# Nanobody edits at the surface of a ComEA family protein

The target was a ComEA family DNA-binding protein from Corynebacterium accolens, possibly a single domain of it. Its site combined a hydrophobic patch with acidic side chains and a lysine, spread over helices and loops. The binder was a 113-residue nanobody. All structures and binding effects described here were computed, and none was measured in a laboratory.

Target sequence: PDPALADAPTAAPAGGDKISLNSATAAELMELNGVGEVTAEAIVSFREERGGFKDVEELLEVSGIGPAKFAKLKDDVQL

Starting nanobody: DVQLQASGGGSVQAGGSLRLSCVASQNTEIFLLLGWYRQVPGSQRERVALIIGDLLDYAGSVEGRFTISRDNAKNSIYLQMNNLKPEDSAVYYCRAIRRGSYWGQGTQVTVSS

The predicted pose of the binder on its target:
């Protein structure tokens, strides 16, 4: 796939605005509060090493995500 | 290695109260997350109440009725469940996170109308 397909089209504003931890791109992850490029890449690396997230609470094991940041993120993500 | 032991489940009529306890084999201050989850057969385990650092977090369905607390001197967390409803019936599990996720065995809560 070329980089143009990685653009995040704003097309589907259906209910549920949560970002998928197991399928979101790094660019989509950066839309989360407190998640910049380094943290977004850490999230992607974590899921690749583990074969995906088992639940949202595993974000606490990702480098750069401590309790305070996780508390801000937890309601904006899903698997 | 962390071991968690949950207790305090039982049967109670709607409107009643129960208090769950979970004892950790290590000091509860070291964990990034401590909390309670519940599971009804055939469903995914769901969050009930969590301690995340200094923040308390509750599922909307239990907010105002359940209270999570921690007693670090006893390496324990508790879930005080008030005004129980039949939909609160489930197996309740405690969890701790620090470099990995640790689960207690379940304790059954049954609320009859």
């Amino acid at each position: 796939p070329d980089p143009a397909l990685a653009d995040a089209p704003t097309a589907a504003p259906a209910g549920g605005d949560k970002i998928s931890l197991n399928s979101a791109t790094a660019a989509e992850l950066m839309e989360l509060n407190g998640v910049g490029e380094v943290t977004a890449e850490a999230i992607v690396s974590f899921r690749e090493e583990r074969g995906g997230f088992k639940d949202v609470e595993e974000l606490l094991e990702v480098s750069g995500i401590g309790p305070a940041k996780f508390a801000k993120l937890k309601d904006d993500v899903q698997l | 290695d962390v071991q968690l032991q949950a207790s305090g489940g039982g049967s109670v009529q709607a409107g009643g109260s129960l208090r769950l306890s979970c004892v950790a084999s290590q000091n509860t201050e070291i964990f990034l997350l401590l909390g309670w989850y519940r599971q009804v057969p055939g469903s995914q385990r769901e969050r009930v109440a969590l301690i995340i650092g200094d923040l308390l977090d509750y599922a909307g369905s239990v907010e105002g009725r359940f209270t999570i607390s921690r007693d670090n001197a006893k390496n324990s967390i508790y879930l005080q469940m008030n005004n129980l409803k039949p939909e609160d019936s489930a197996v309740y599990y405690c969890r701790a996170i620090r470099r990995g996720s640790y689960w207690g065995q379940g304790t059954q809560v049954t609320v009859s109308s």

Numbering runs sequentially along each chain rather than by an antibody scheme. Initially, binder Leu32, Leu33, Ile52 and Ile97 covered the target's Leu60, Pro67 and Phe70 patch. Binder Arg95 formed salt bridges with target Asp55 and Glu57, and binder Asp57 with target Lys74. Each mutant carried one binder edit and was compared with the incumbent, the best design up to that point.

## CDR3 and the hydrophobic patch

The edit Arg99→Lys changed a CDR3 residue that only grazed target Glu61. Predicted affinity was neither gained nor lost, and the starting design stayed. Lysine kept the positive charge but made no lasting target contact.

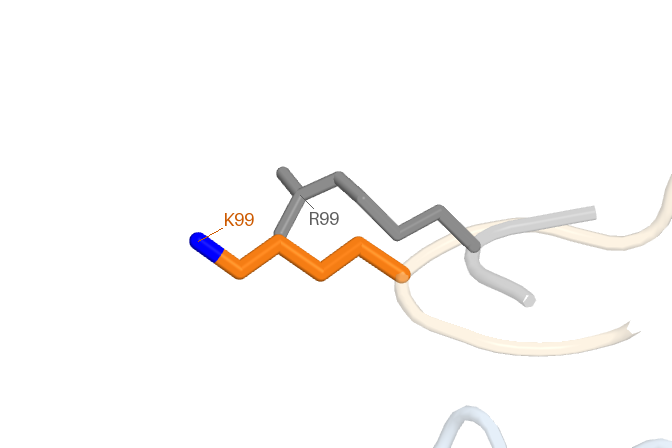
Arg99→Lys, with no target residue near enough to draw; close-ups show the old side chain gray, the new one orange and target residues blue. Only one of the repeated predictions is pictured each time, with dashes for its possible hydrogen bonds; the text goes by what most predictions agree on, which may be fewer bonds.

Ile52→Trp replaced a CDR2 side chain lying against target Pro67 and Phe70. With it in place, modelled binding fell, and the edit was dropped. No reliable pose emerged, perhaps because the indole was too large for the space.

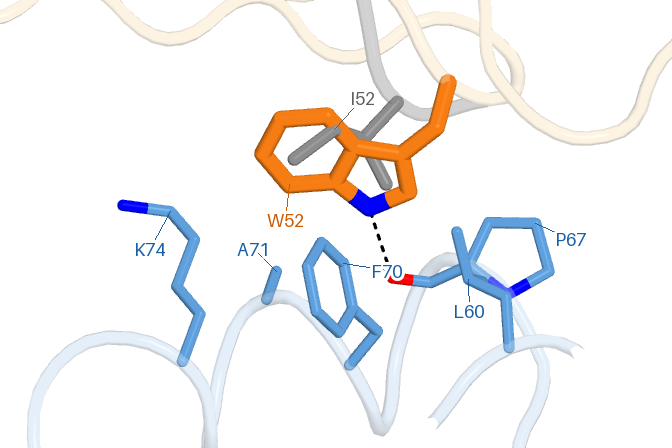
Ile52→Trp with target Leu60, Pro67, Phe70, Ala71 and Lys74.

In CDR1, Leu33→Phe altered a residue resting on target Glu57 and Leu60. If tested, this mutant would be expected to come out far behind the incumbent. It could not be placed with confidence, suggesting that a rigid ring fitted poorly here.

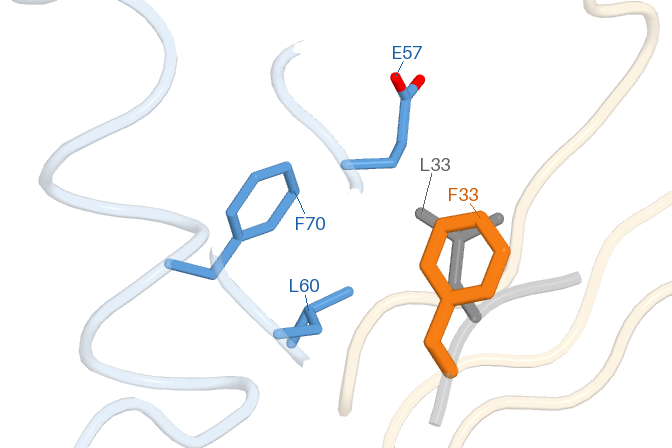
Leu33→Phe with target Glu57, Leu60 and Phe70.

Leu33→Gly removed the same side chain altogether. The computed verdict was strongly unfavorable, and leucine stayed. The pose was again uncertain; glycine presumably left a gap and loosened the loop.

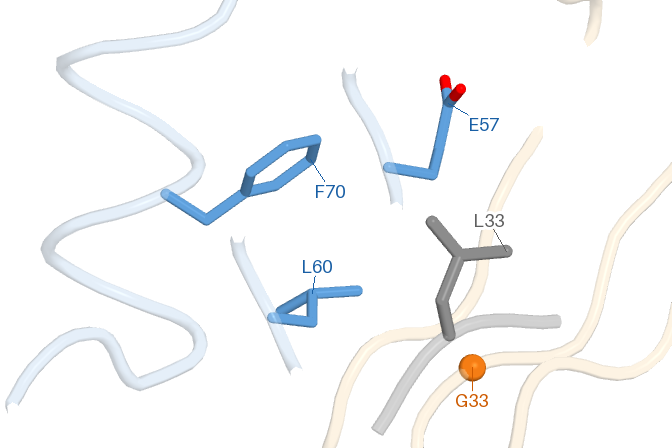
Leu33→Gly with target Glu57, Leu60 and Phe70.

## CDR3 and the acidic surface

Arg99→Asn put a short, neutral amide at the position grazing target Glu61. As a result, predicted affinity was gained, and this mutant became the incumbent. Asn99 itself still made little contact, but the backbone of binder Gly100 now hydrogen-bonded to Glu61. Binder Arg95 gained packing on target Glu57 while Leu33 lost it. Since lysine had made no difference, shedding length or charge may have let the loop settle.

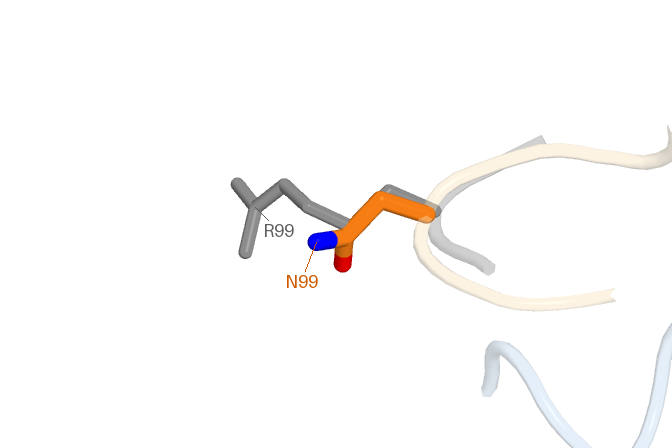
Arg99→Asn, with no target residue near enough to draw.

Gly100→Asn added a side chain to the residue whose backbone bonded to target Glu61. Modelled binding rose, and the edit was carried forward. Asn100 hydrogen-bonded to target Arg50, binder Ser101 took over the bond to Glu61, and binder Leu33 and Leu50 packed against target Glu57. A salt bridge from binder Arg47 to Glu57 disappeared, as did packing of binder Ile52 and Asp57 on target Lys74. The wider polar network probably outweighed these losses.

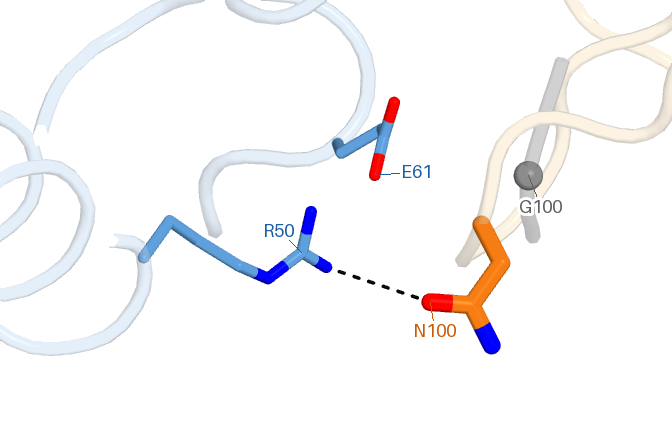
Gly100→Asn with target Arg50 and Glu61.

Arg95→Leu substituted a hydrocarbon for the charge bridging target Asp55 and Glu57. This mutant was predicted to trail the incumbent by a wide margin and was discarded. No dependable pose was found, consistent with two carboxylates losing their partner.

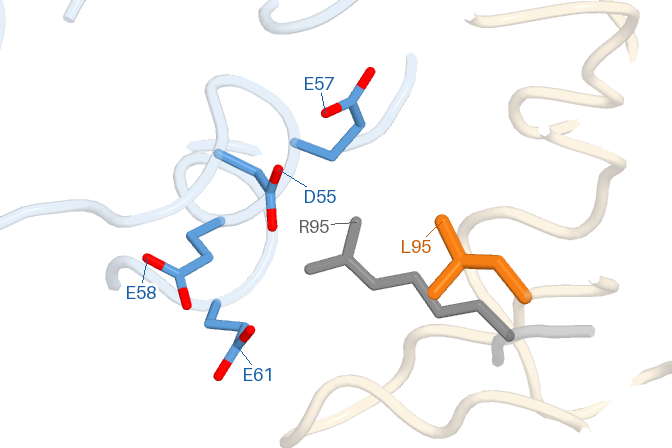
Arg95→Leu with target Asp55, Glu57, Glu58 and Glu61.

## The surface around target Leu60

Leu32→Val shortened a CDR1 side chain covering target Leu60 and Pro67. The computed verdict was neutral, so the incumbent stood. Valine kept both contacts, and binder Arg95 added a salt bridge to target Glu61. A smaller hydrocarbon apparently sufficed.

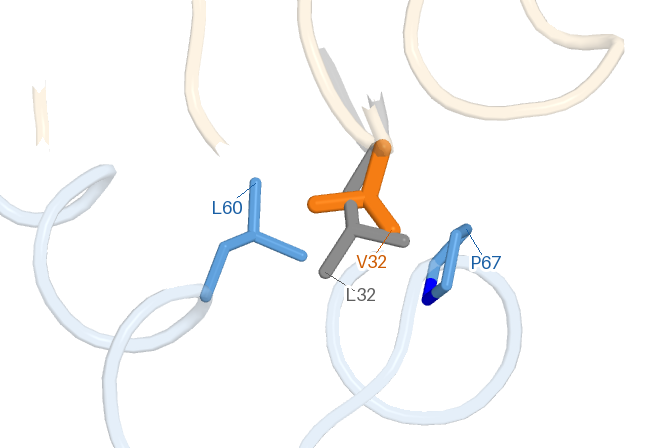
Leu32→Val with target Leu60 and Pro67.

Ile97→Asn made polar a CDR3 residue packed against target Glu57 and Leu60. Much predicted affinity was lost, and isoleucine was retained. Asn97 only brushed target Glu61, and the nanobody shifted. Binder Arg47 engaged target Glu57, Lys74 and Asp75, while binder Leu50 and Ser101 lost their contacts. Hydrophobic cover of Leu60 seemed to help fix the pose.

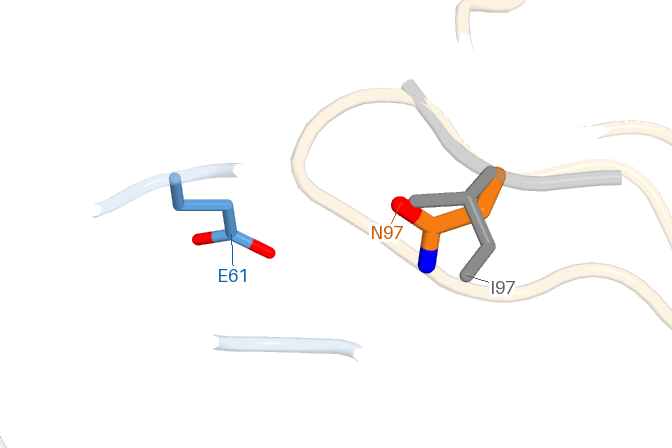
Ile97→Asn with target Glu61, the old binder overlaid on the new pose.

Leu33→Ile moved the branch point of the side chain lying on target Glu57 and Leu60. With this isomer in place, modelled binding fell steeply, and the edit was rejected. The pose was unresolved. Size and hydrophobicity were essentially unchanged, which pointed to shape.

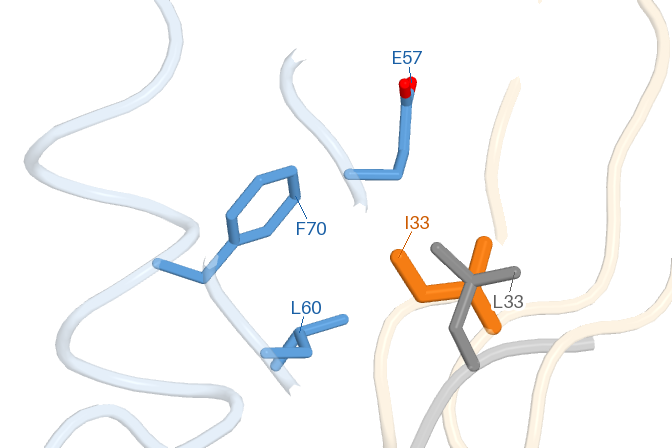
Leu33→Ile with target Glu57, Leu60 and Phe70.

Leu33→Met offered the same two target residues an unbranched chain. If tested, it would be expected to finish level with the incumbent, which was kept. Methionine preserved both contacts, and binder Ile52 regained packing on target Lys74. Its flexibility likely let it mimic leucine.

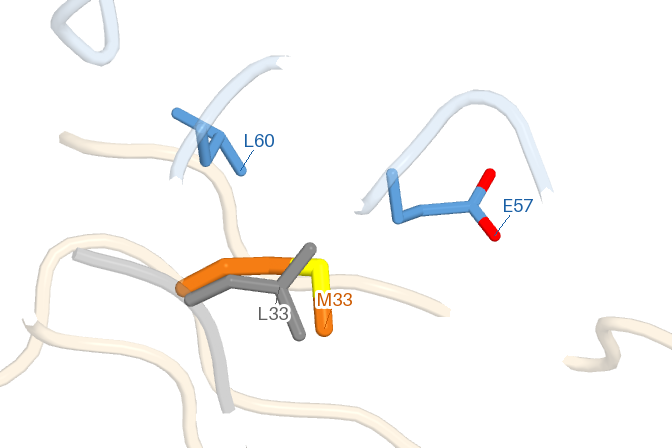
Leu33→Met with target Glu57 and Leu60.

Leu33→Val tried a shorter, branched side chain there. The computed verdict was strongly unfavorable, and leucine again stayed. No trustworthy pose resulted. Valine, like isoleucine, branches at the β-carbon, so the position appeared to need an aliphatic chain that was slim near the backbone yet long enough to reach the target.

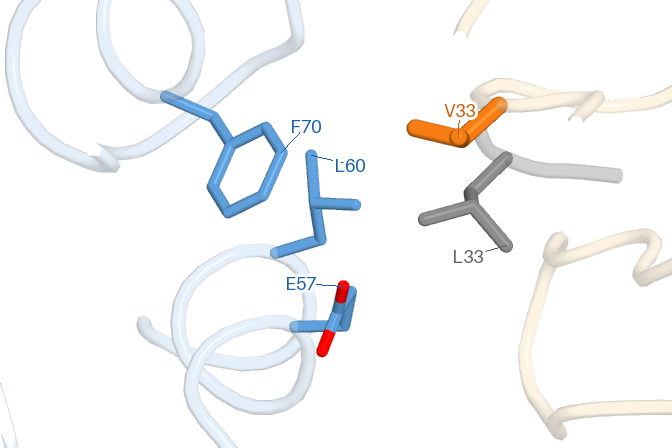
Leu33→Val with target Glu57, Leu60 and Phe70.

Leu32→Tyr placed an aromatic ring at the contact with target Leu60 and Pro67. Predicted affinity was about unchanged, and the edit was not adopted. Tyrosine kept both contacts and also reached target Gly66. This position evidently had room for varied sizes, without rewarding bulk.

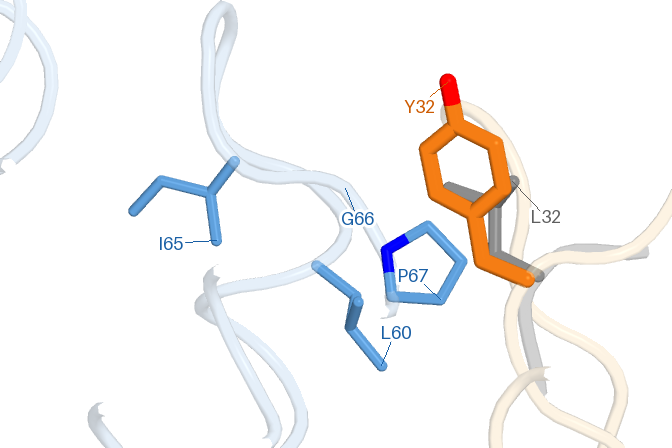
Leu32→Tyr with target Leu60, Ile65, Gly66 and Pro67.

## Across the three CDR loops

Arg95→Ala truncated the side chain that paired with target Asp55 and Glu57. Modelled binding fell, and arginine was retained. Ala95 held no lasting contact and the pose moved: binder Leu32 traded target Pro67 for Glu61, binder Ile97 left target Leu60, and binder Leu50 left target Glu57. Binder Arg47 picked up Glu57 and target Lys74. Both replacements suggested that the salt bridges of Arg95 oriented the nanobody.

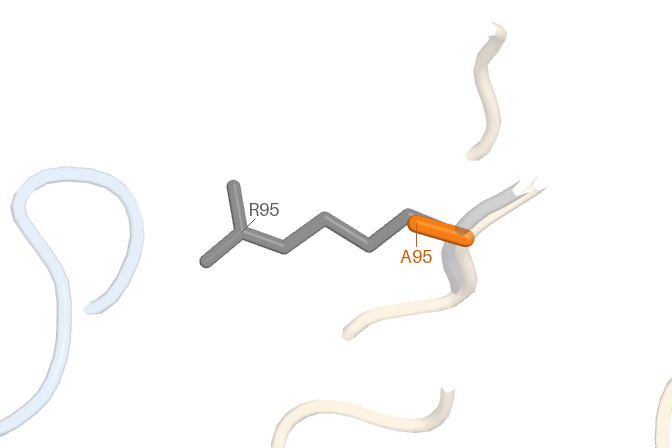
Arg95→Ala, the old binder overlaid on the new pose, with no target residue near enough to draw.

Gly53→Tyr added a large ring at a CDR2 position skimming target Pro67. This mutant was predicted to land far behind the incumbent and was set aside. Its placement was uncertain; the ring may have crowded Pro67, or the loop may have needed glycine's backbone freedom.

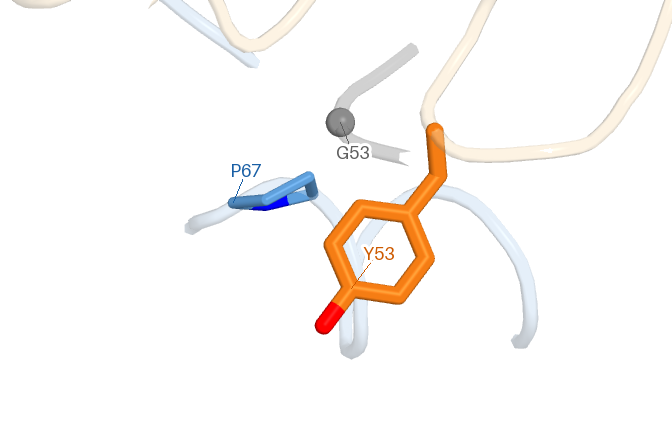
Gly53→Tyr with target Pro67.

Leu32→Lys introduced a charge at the residue covering target Leu60 and Pro67. The computed verdict was favorable, and this mutant became the incumbent. Lysine still packed on both residues and also hydrogen-bonded to the backbone of target Leu60 and Ile65. Its methylenes probably stood in for leucine while its amine reached carbonyl oxygens, bonds that neither valine nor tyrosine had made.

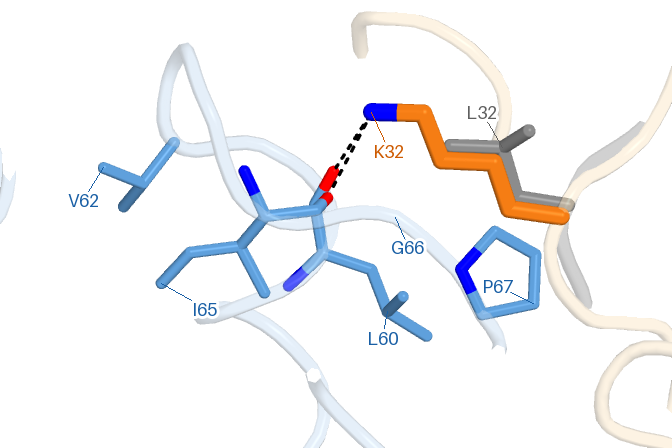
Leu32→Lys with target Leu60, Val62, Ile65, Gly66 and Pro67.

Leu34→Met changed a CDR1 residue with no persistent target contact. Predicted affinity was lost, and the edit was dropped. Methionine made no lasting contact either, so the interface did not explain the result.

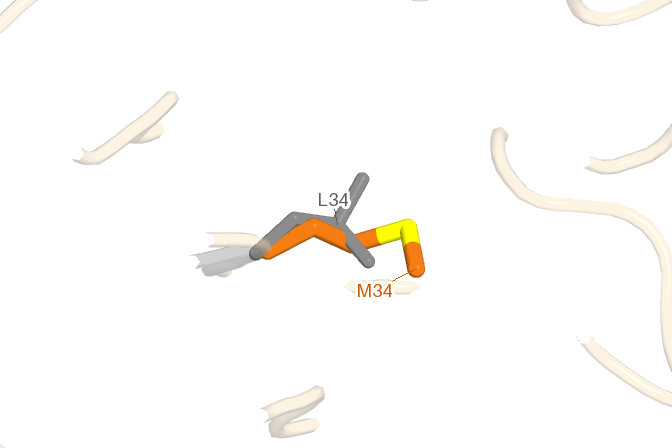
Leu34→Met, with no target residue near enough to draw.

Arg98→Leu removed a CDR3 charge that lightly touched target Leu60. Modelled binding stayed level, and the incumbent was kept. Leucine only grazed Leu60 and target Glu61, suggesting that neither side chain contributed much.

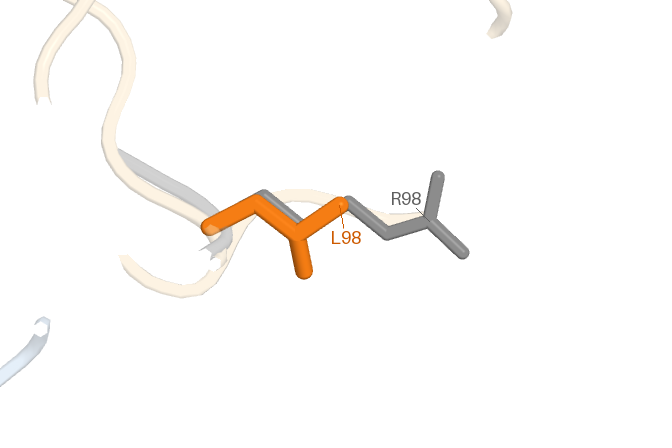
Arg98→Leu, with no target residue near enough to draw.

Ile30→Ser exchanged a CDR1 hydrophobe lacking stable target contacts for a small polar residue. The mutant was expected to come out even with the incumbent and was not adopted. Serine likewise stayed clear of the target.

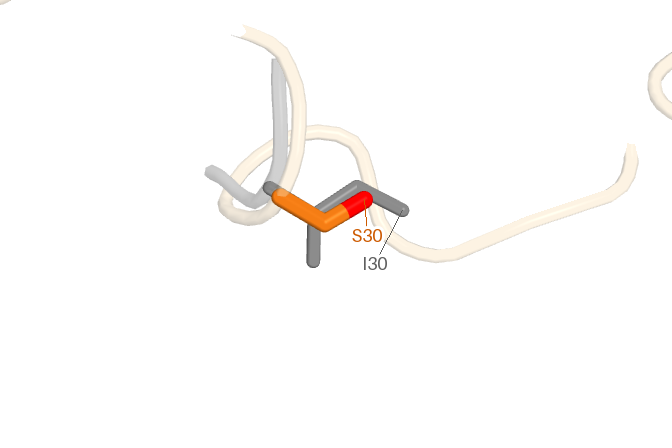
Ile30→Ser, with no target residue near enough to draw.

## The interface as a whole

The best design carried Leu32→Lys + Arg99→Asn + Gly100→Asn. It was predicted to bind far better than the starting nanobody, with a confidently modelled interface.

Final nanobody: DVQLQASGGGSVQAGGSLRLSCVASQNTEIFKLLGWYRQVPGSQRERVALIIGDLLDYAGSVEGRFTISRDNAKNSIYLQMNNLKPEDSAVYYCRAIRNNSYWGQGTQVTVSS

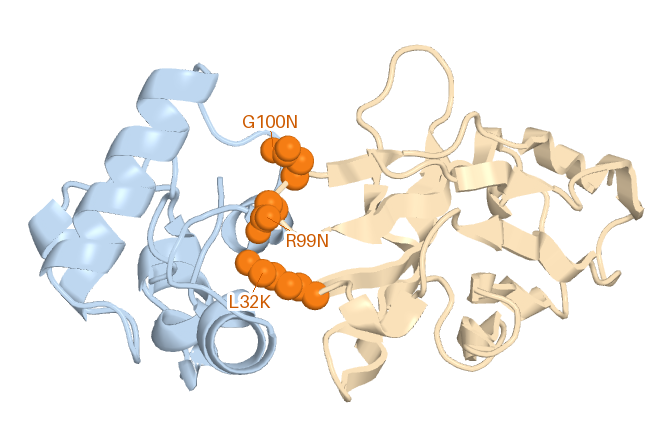
The final complex, with the target pale blue, the binder pale orange and side chains that differ from the start as orange spheres.

The predictions favored a closely fitted hydrophobic center ringed by polar contacts. Over target Glu57 and Leu60, they favored leucine or methionine at binder position 33 and isoleucine at 97, with binder Tyr37 and Leu50 also meeting Glu57. Binder Ile52 covered target Pro67, Phe70 and Lys74. Binder Arg95 supplied the positive charge for target Asp55 and Glu57, and binder Asp57 the negative charge for Lys74.

At binder position 32, lysine was preferred, apparently because it both packed and bonded to the target backbone. Asparagines were favored at binder positions 99 and 100, beside the bond from Ser101 to target Glu61, although neither was among the main contacts of the final model. Binder positions 30 and 98 tolerated the changes tried.

The predictions argued against glycine, β-branched or aromatic residues at binder position 33, large rings at 52 and 53, loss of the charge at 95, a small polar residue at 97 and methionine at 34.